# Fitting a minibinder to an acidic site on a Deinococcus hydrolase

How can a small protein grip a surface crowded with carboxylates? Such groups are well solvated, and a binder that covers them must make up for the water it displaces. The site on this target, oxidized purine nucleoside triphosphate hydrolase from Deinococcus, spreads its acidic side chains over helix and loops, with a histidine and an arginine among them.

Target sequence: MKRCAVLLPTDGKRVLLGLKKRGFGQGKIVELGGKIEPGESPDDTARRELHEESNLQALDTHAAGEVIFEFSARPDLNLHVFVFVTHRWEGVPCESDEIAPEWFETAALPYARMWADAPHWLPQVLRGEQVKYRFVFADDGETIAQITLLEEHAH

Starting binder, 66 residues: MSEEAVRRLIRLFIRLFYVGRARYGPAVYRVLSRLPEYQALRRRLPGLGFRREYREGYREALRELQ

Co-folded model of the target and the binder:
Amino acid sequence: MKRCAVLLPTDGKRVLLGLKKRGFGQGKIVELGGKIEPGESPDDTARRELHEESNLQALDTHAAGEVIFEFSARPDLNLHVFVFVTHRWEGVPCESDEIAPEWFETAALPYARMWADAPHWLPQVLRGEQVKYRFVFADDGETIAQITLLEEHAH
Amino acid sequence: MSEEAVRRLIRLFIRLFYVGRARYGPAVYRVLSRLPEYQALRRRLPGLGFRREYREGYREALRELQ
Repeated sequence: MKRCAVLLPTDGKRVLLGLKKRGFGQGKIVELGGKIEPGESPDDTARRELHEESNLQALDTHAAGEVIFEFSARPDLNLHVFVFVTHRWEGVPCESDEIAPEWFETAALPYARMWADAPHWLPQVLRGEQVKYRFVFADDGETIAQITLLEEHAH
Repeated sequence: MSEEAVRRLIRLFIRLFYVGRARYGPAVYRVLSRLPEYQALRRRLPGLGFRREYREGYREALRELQ
């Protein structure tokens, strides 16, 4: 399963997301992030991808949990995503060839332009809560067939 | 400046950011990545494969730090 990290810059009123300009999910608003490279921690990936995709440098990071995405019809697209938040950053958002960064109000997130999972976990993260979910996408690759709250490892 | 020279300079800046961060701490990385010279190059190349050059510079830094 592909391992990815995302980083959400937010001041509580706004969050930085991005319009996917090419590839899988083109045209959707997504979190900024990407595949974990060899030798990187998830935190390393989150910071690097934010800088690469948006020109922002996070000055802090806070782990906000994990989300697993499974595609029954396309298991080659399955993802394990480590979620991070930053409350302090430097730089001015700048577009890349893959992503056009854009600020959105946390009270009015663009769910109609996002993947169907986002409403189920993104608000919790933006409130400072931890998330641990598995989403199974239906055969159409767009609707959610299952949502599972993942248990922390017990004793 | 030619397109190829712009690409090479981006790779060099990215390598310097990450080698500098690893050897001298995050303050070096923050200063270097805000240099007007780098910011101008970044604005010039977004439609010319900036991600590719970023990734190449980053991988070069990782190899140098091994």

All structures, gains and losses described here are computed estimates, not measurements.

At the start, the binder's fourth helix sets Arg51, Arg55 and Arg59 against target glutamates, while its Phe17 and Tyr54 rest on target His51. Each candidate changes the running best, initially this design, and is compared with it.

## Arg55Asp

For the Arg55Asp variant, predicted affinity falls. Binder Arg55 forms salt bridges with target Glu37, Glu49 and Glu52, despite lying near target Arg48. The candidate has no reliable pose, but an aspartate would probably be repelled by those acids.

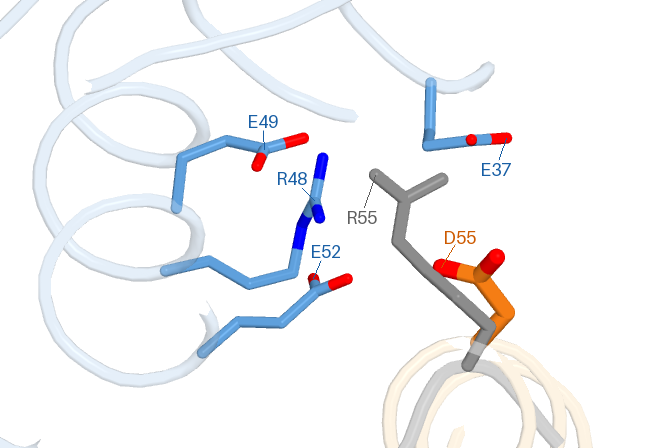
Arg55Asp laid onto the earlier pose, with the old side chain gray, the new one orange, and target Glu37, Arg48, Glu49 and Glu52 blue. Dashes in these pictures mark polar contacts in a single prediction; the description keeps to bonds found in a majority of the models.

## Gly49Asn + Arg59Ile

For this variant, modelled affinity declines sharply. Binder Gly49, in a loop, only grazes target Asp97, while Arg59 pairs with target Glu37. Isoleucine cannot keep that salt bridge, and asparagine may restrict the loop. Either could explain why no dependable pose emerges.

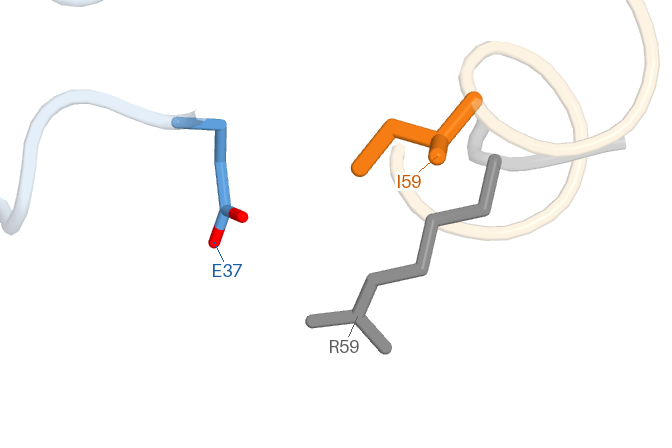
Arg59Ile overlaid on the earlier pose beside target Glu37.

## Arg34Ala

Where Arg34Ala is made, expected affinity drops steeply. Arg34, on the binder's second helix, forms a salt bridge with target Glu90 that alanine cannot make. With the candidate's placement uncertain, it is unclear whether that bridge or another role of the arginine matters.

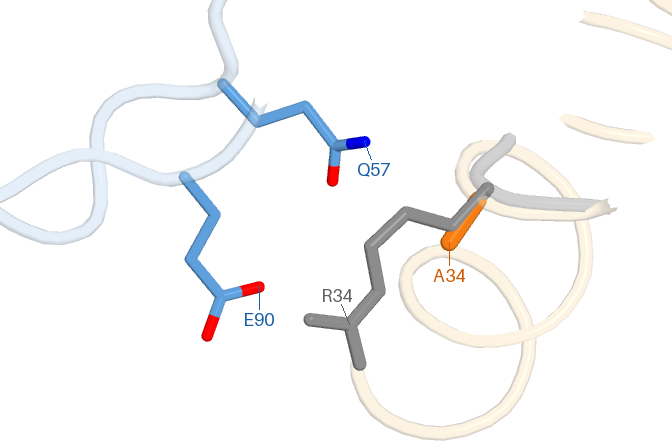
Arg34Ala on the earlier pose, with target Gln57 and Glu90.

## Arg55Met + Tyr58Trp

The prediction for Arg55Met + Tyr58Trp is greatly impaired binding. Methionine removes the charge facing the target's glutamates. Tryptophan replaces a fourth-helix tyrosine that hydrogen-bonds to target Glu40 and lies against target Arg48. No convincing complex results, and the two effects cannot be separated.

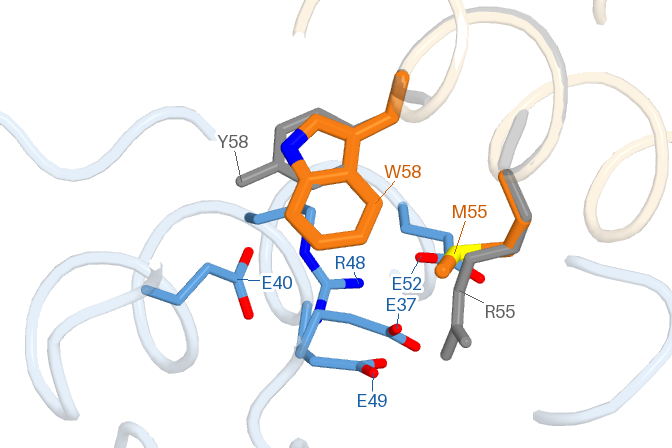
Arg55Met + Tyr58Trp on the earlier pose, among target Glu37, Glu40, Arg48, Glu49 and Glu52.

## Arg51Asn + Arg55Lys

With this pair, computed affinity rises relative to the running best. Binder Arg51 forms salt bridges with target Glu52 and Glu98; asparagine instead hydrogen-bonds to target Ser96 and the backbone of Asp97 and Glu98. Lys55 keeps the bridge to target Glu52 but gives up Glu37 and Glu49. Elsewhere, binder Arg30 loses its contact with target Leu59 and its bridge to Glu90.

Salt bridges alone are therefore a poor guide. A short amide may fit the target loop better than a long, flexible arginine, though neither change is tested alone. Both are carried forward.

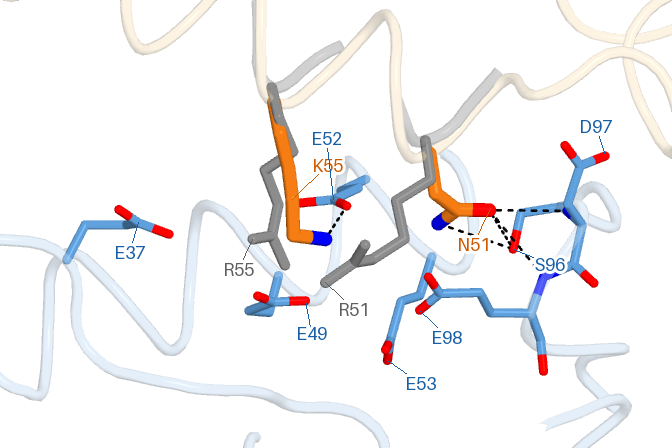
Arg51Asn + Arg55Lys with target Glu37, Glu49, Glu52, Ser96, Asp97 and Glu98.

## Phe17Asp

For the Phe17Asp variant, predicted affinity declines heavily. Phe17 reaches from the binder's first helix to target His51. Aspartate, for which no pose is trustworthy, probably sacrifices that packing while bringing negative charge to an acidic site.

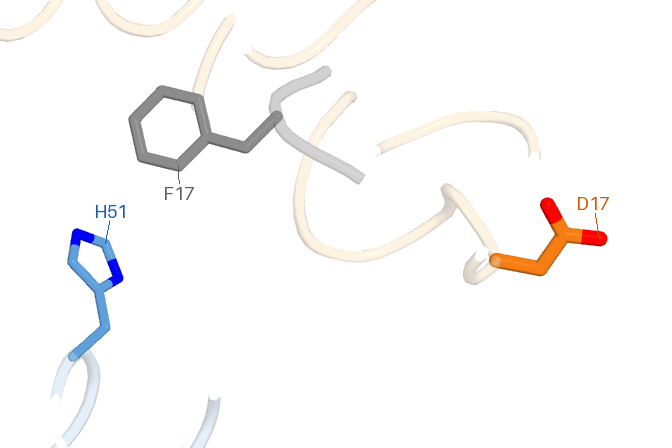
Phe17Asp superimposed on the earlier pose near target His51.

## Arg43His + Tyr54Phe

Where these changes are made, modelled affinity slips a long way. Arg43, on the binder's third helix, only brushes target Cys94. Tyr54 nestles against target Arg48, His51 and Glu52 and hydrogen-bonds to the histidine. Losing its hydroxyl is a plausible cause, but the paired change and unresolved pose leave that unproven.

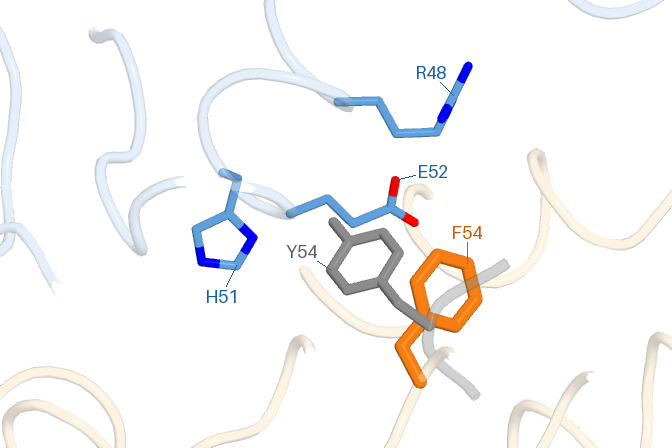
Tyr54Phe with target Arg48, His51 and Glu52.

## Tyr29Trp

The calculation for Tyr29Trp gives improved binding. In the running best, Tyr29 on the second helix hydrogen-bonds to target His51 and leans on target Gln57. Tryptophan lies against both, suggesting that its broader ring more than repays the lost bond.

Other contacts shift too. Binder Tyr38 replaces Gln39 as hydrogen-bond partner of target Asn55, and binder Arg30 leaves target Gln57. Binder Arg34 loses its bridge to target Glu90, so that bridge appears dispensable here. Tyr29Trp joins the running best.

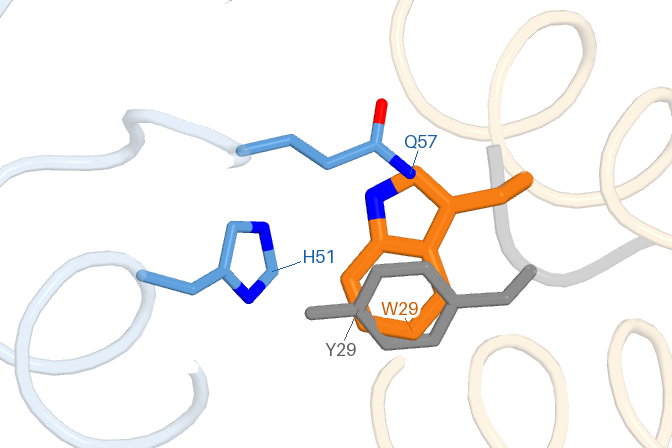
Tyr29Trp beside target His51 and Gln57.

## Leu45Tyr + Tyr58Glu

For this variant, expected affinity falls far. Leu45, on the binder's third helix, scarcely reaches target Asp97. Tyr58Glu removes the ring lying on target Glu40 and Arg48 and swaps a hydrogen-bond donor for an acid. Repulsion from Glu40 is plausible, though no clear pose confirms it and the bulkier residue 45 may contribute.

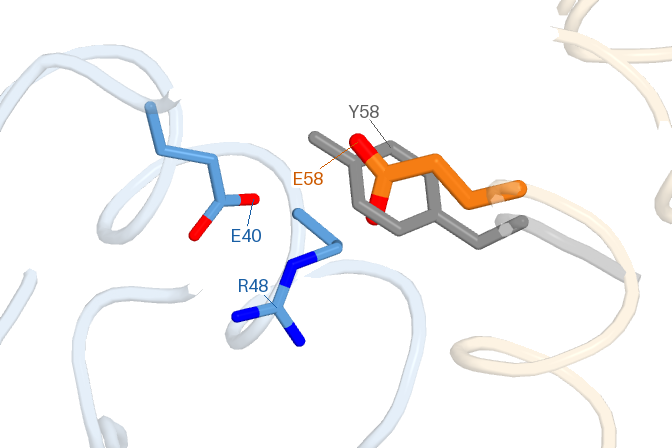
Tyr58Glu on the earlier pose, with target Glu40 and Arg48.

## Trp29Arg + Gly57Ala

Here computed affinity declines markedly. Arginine removes the broad ring covering target His51 and Gln57, whereas Gly57 on the binder's fourth helix has no lasting target contact. The candidate cannot be placed reliably. Lost packing seems the likelier cause, but alanine could also disturb the binder internally.

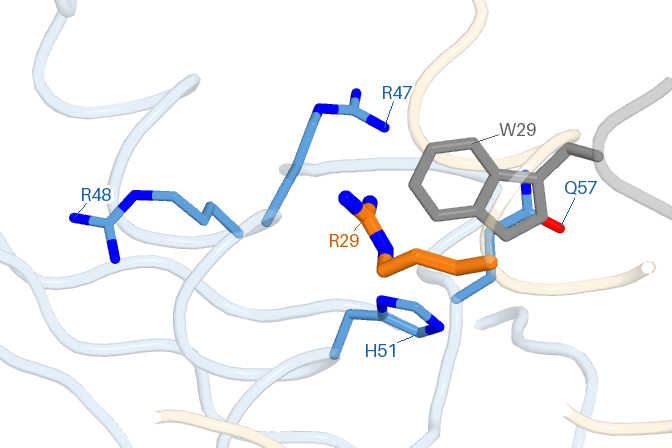
Trp29Arg on the earlier pose, near target Arg47, Arg48, His51 and Gln57.

## Phe50Lys + Lys55His

Where Phe50Lys + Lys55His is made, predicted affinity plunges. Phe50, on the binder's fourth helix, bonds to target Asp97 through its backbone, so that contact does not explain a need for its ring. Histidine, shorter than lysine and mostly neutral, probably weakens the pairing with target Glu52. The new contacts are uncertain.

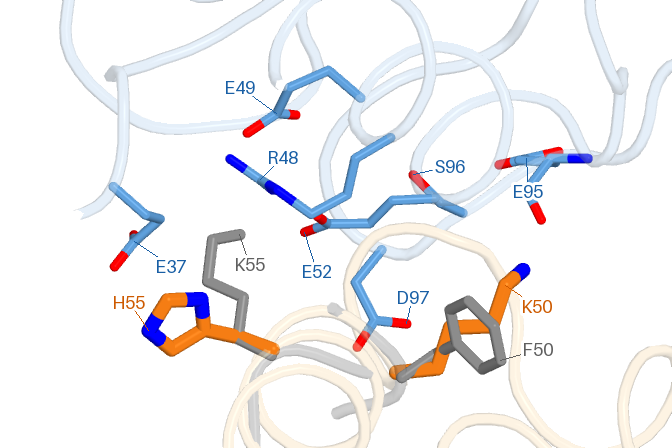
Phe50Lys + Lys55His on the earlier pose, with target residues including Arg48, Glu52 and Asp97.

## Arg59Tyr

The model returns much weaker binding for Arg59Tyr. Tyrosine cannot keep the salt bridge to target Glu37, and no credible pose is found. Together with the earlier isoleucine candidate, this suggests that positive charge matters at binder position 59.

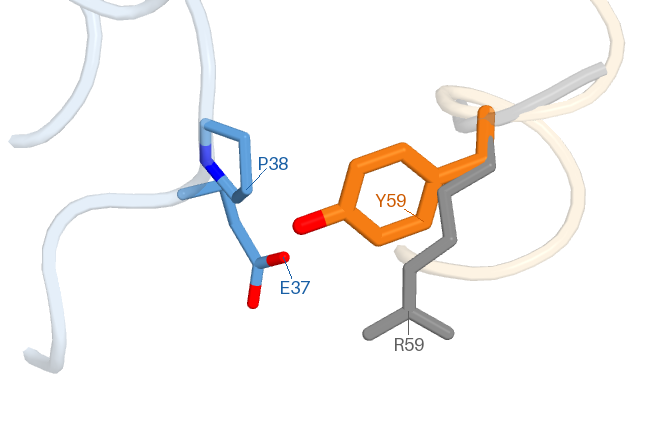
Arg59Tyr overlaid on the earlier pose beside target Glu37 and Pro38.

## Asn51Arg + Lys55Arg

For this double reversion, modelled affinity falls far below the running best. Binder Arg55 regains target Glu37 and Glu49, and Arg51 bridges to target Glu52. However, the bond to target Ser96 disappears, as do backbone bonds from binder Gly47 and Phe50 to target Asp97. Target Asn55 also switches from binder Tyr38 back to Gln39. The fit against the target loop seems worth more than the extra charge pairs.

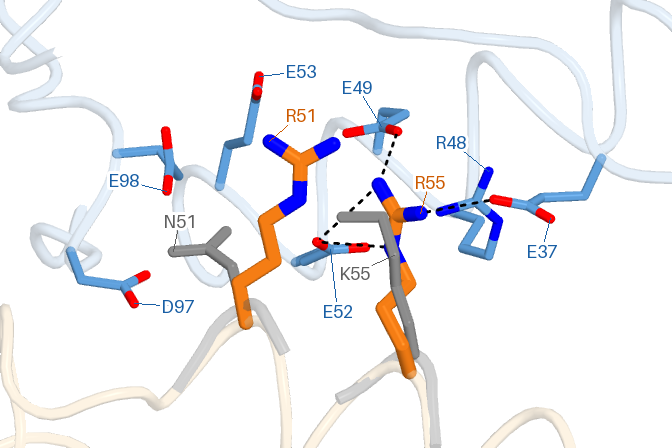
Asn51Arg + Lys55Arg with target Glu37, Glu49, Glu52, Asp97 and Glu98.

## Arg30Phe + Phe50Glu

For this pair, expected affinity declines steeply. Arg30, on the binder's second helix, rests against target Glu90, and Phe50 lies by target Asp97. Both changes make the binder more negative near target acids, which may be why no well-defined complex is predicted.

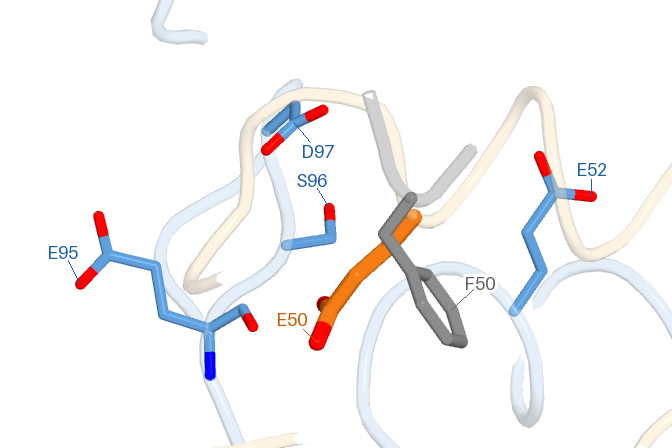
Phe50Glu on the earlier pose, with target Glu52, Glu95, Ser96 and Asp97.

## Tyr38Ala

Where Tyr38Ala is made, computed affinity drops greatly. Alanine removes the third helix's tyrosine hydrogen bond to target Asn55, along with a ring that may support the binder's fold. The pose is too uncertain to distinguish these effects.

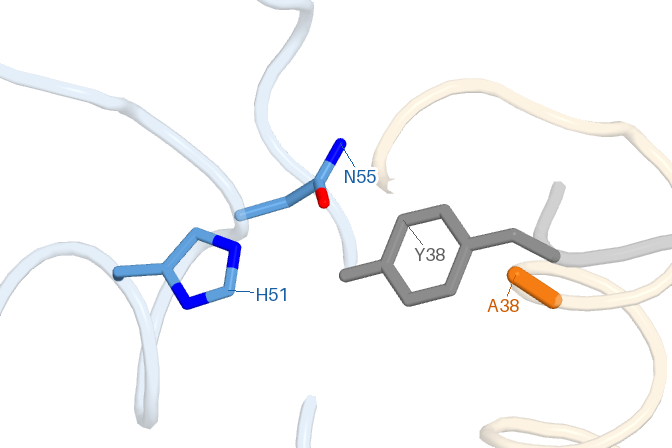
Tyr38Ala with target His51 and Asn55.

## Trp29Phe + Asn51Arg

The prediction for Trp29Phe + Asn51Arg is severely impaired binding. Phenylalanine still touches target His51 and Gln57, Arg51 bridges to target Glu52 and Glu98, and binder Arg34 regains target Glu90. Yet the asparagine's hydrogen bonds vanish, along with those from binder Gly47 and Phe50 to target Asp97 and from binder Tyr38 to target Asn55. Both candidates restoring Arg51 lose those neighbouring bonds, which implicates it without isolating it.

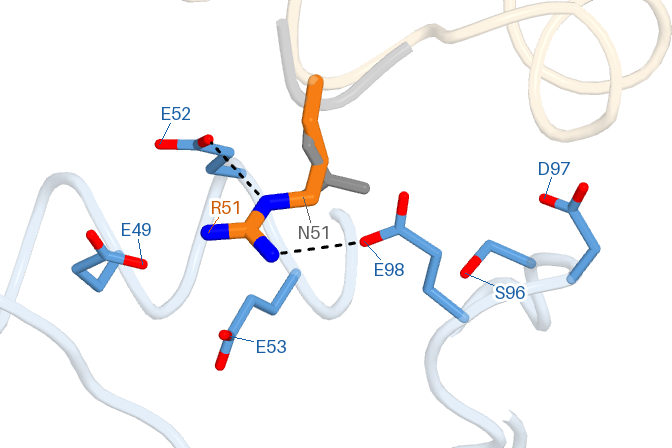
Asn51Arg with target Glu52, Ser96, Asp97 and Glu98.

## What this target asks of a binder

The best design carries Tyr29Trp + Arg51Asn + Arg55Lys. Its modelled interface is confident, and its predicted binding is far better than that of the starting design.

Its sequence: MSEEAVRRLIRLFIRLFYVGRARYGPAVWRVLSRLPEYQALRRRLPGLGFNREYKEGYREALRELQ

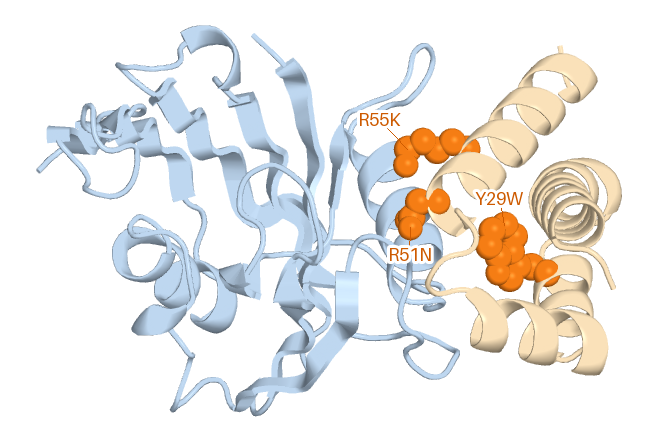
The whole complex, target pale blue and binder pale orange, with Tyr29Trp, Arg51Asn and Arg55Lys as orange spheres.

The predictions favor aromatic cover for target His51, supplied by binder Phe17, Trp29 and Tyr54. Binder Tyr38 and Tyr58 add hydrogen bonds to target Asn55 and Glu40, respectively. Along the target loop from Ser96 to Glu98, the preferred arrangement is a short, neutral Asn51, with the backbone of binder Gly47, Gly49 and Phe50 engaging target Asp97.

Positive charge is favored at particular places: binder Lys55 facing target Glu52, and Arg59 facing target Glu37. Binder Arg42 bonds to the backbone of target His51 and Glu52 but is never varied, and Arg34 seems worth keeping although the final contacts do not show why.

The predictions argue against adding acids at the interface, stripping away its aromatic side chains, and gaining salt bridges at the expense of hydrogen bonds to the target loop.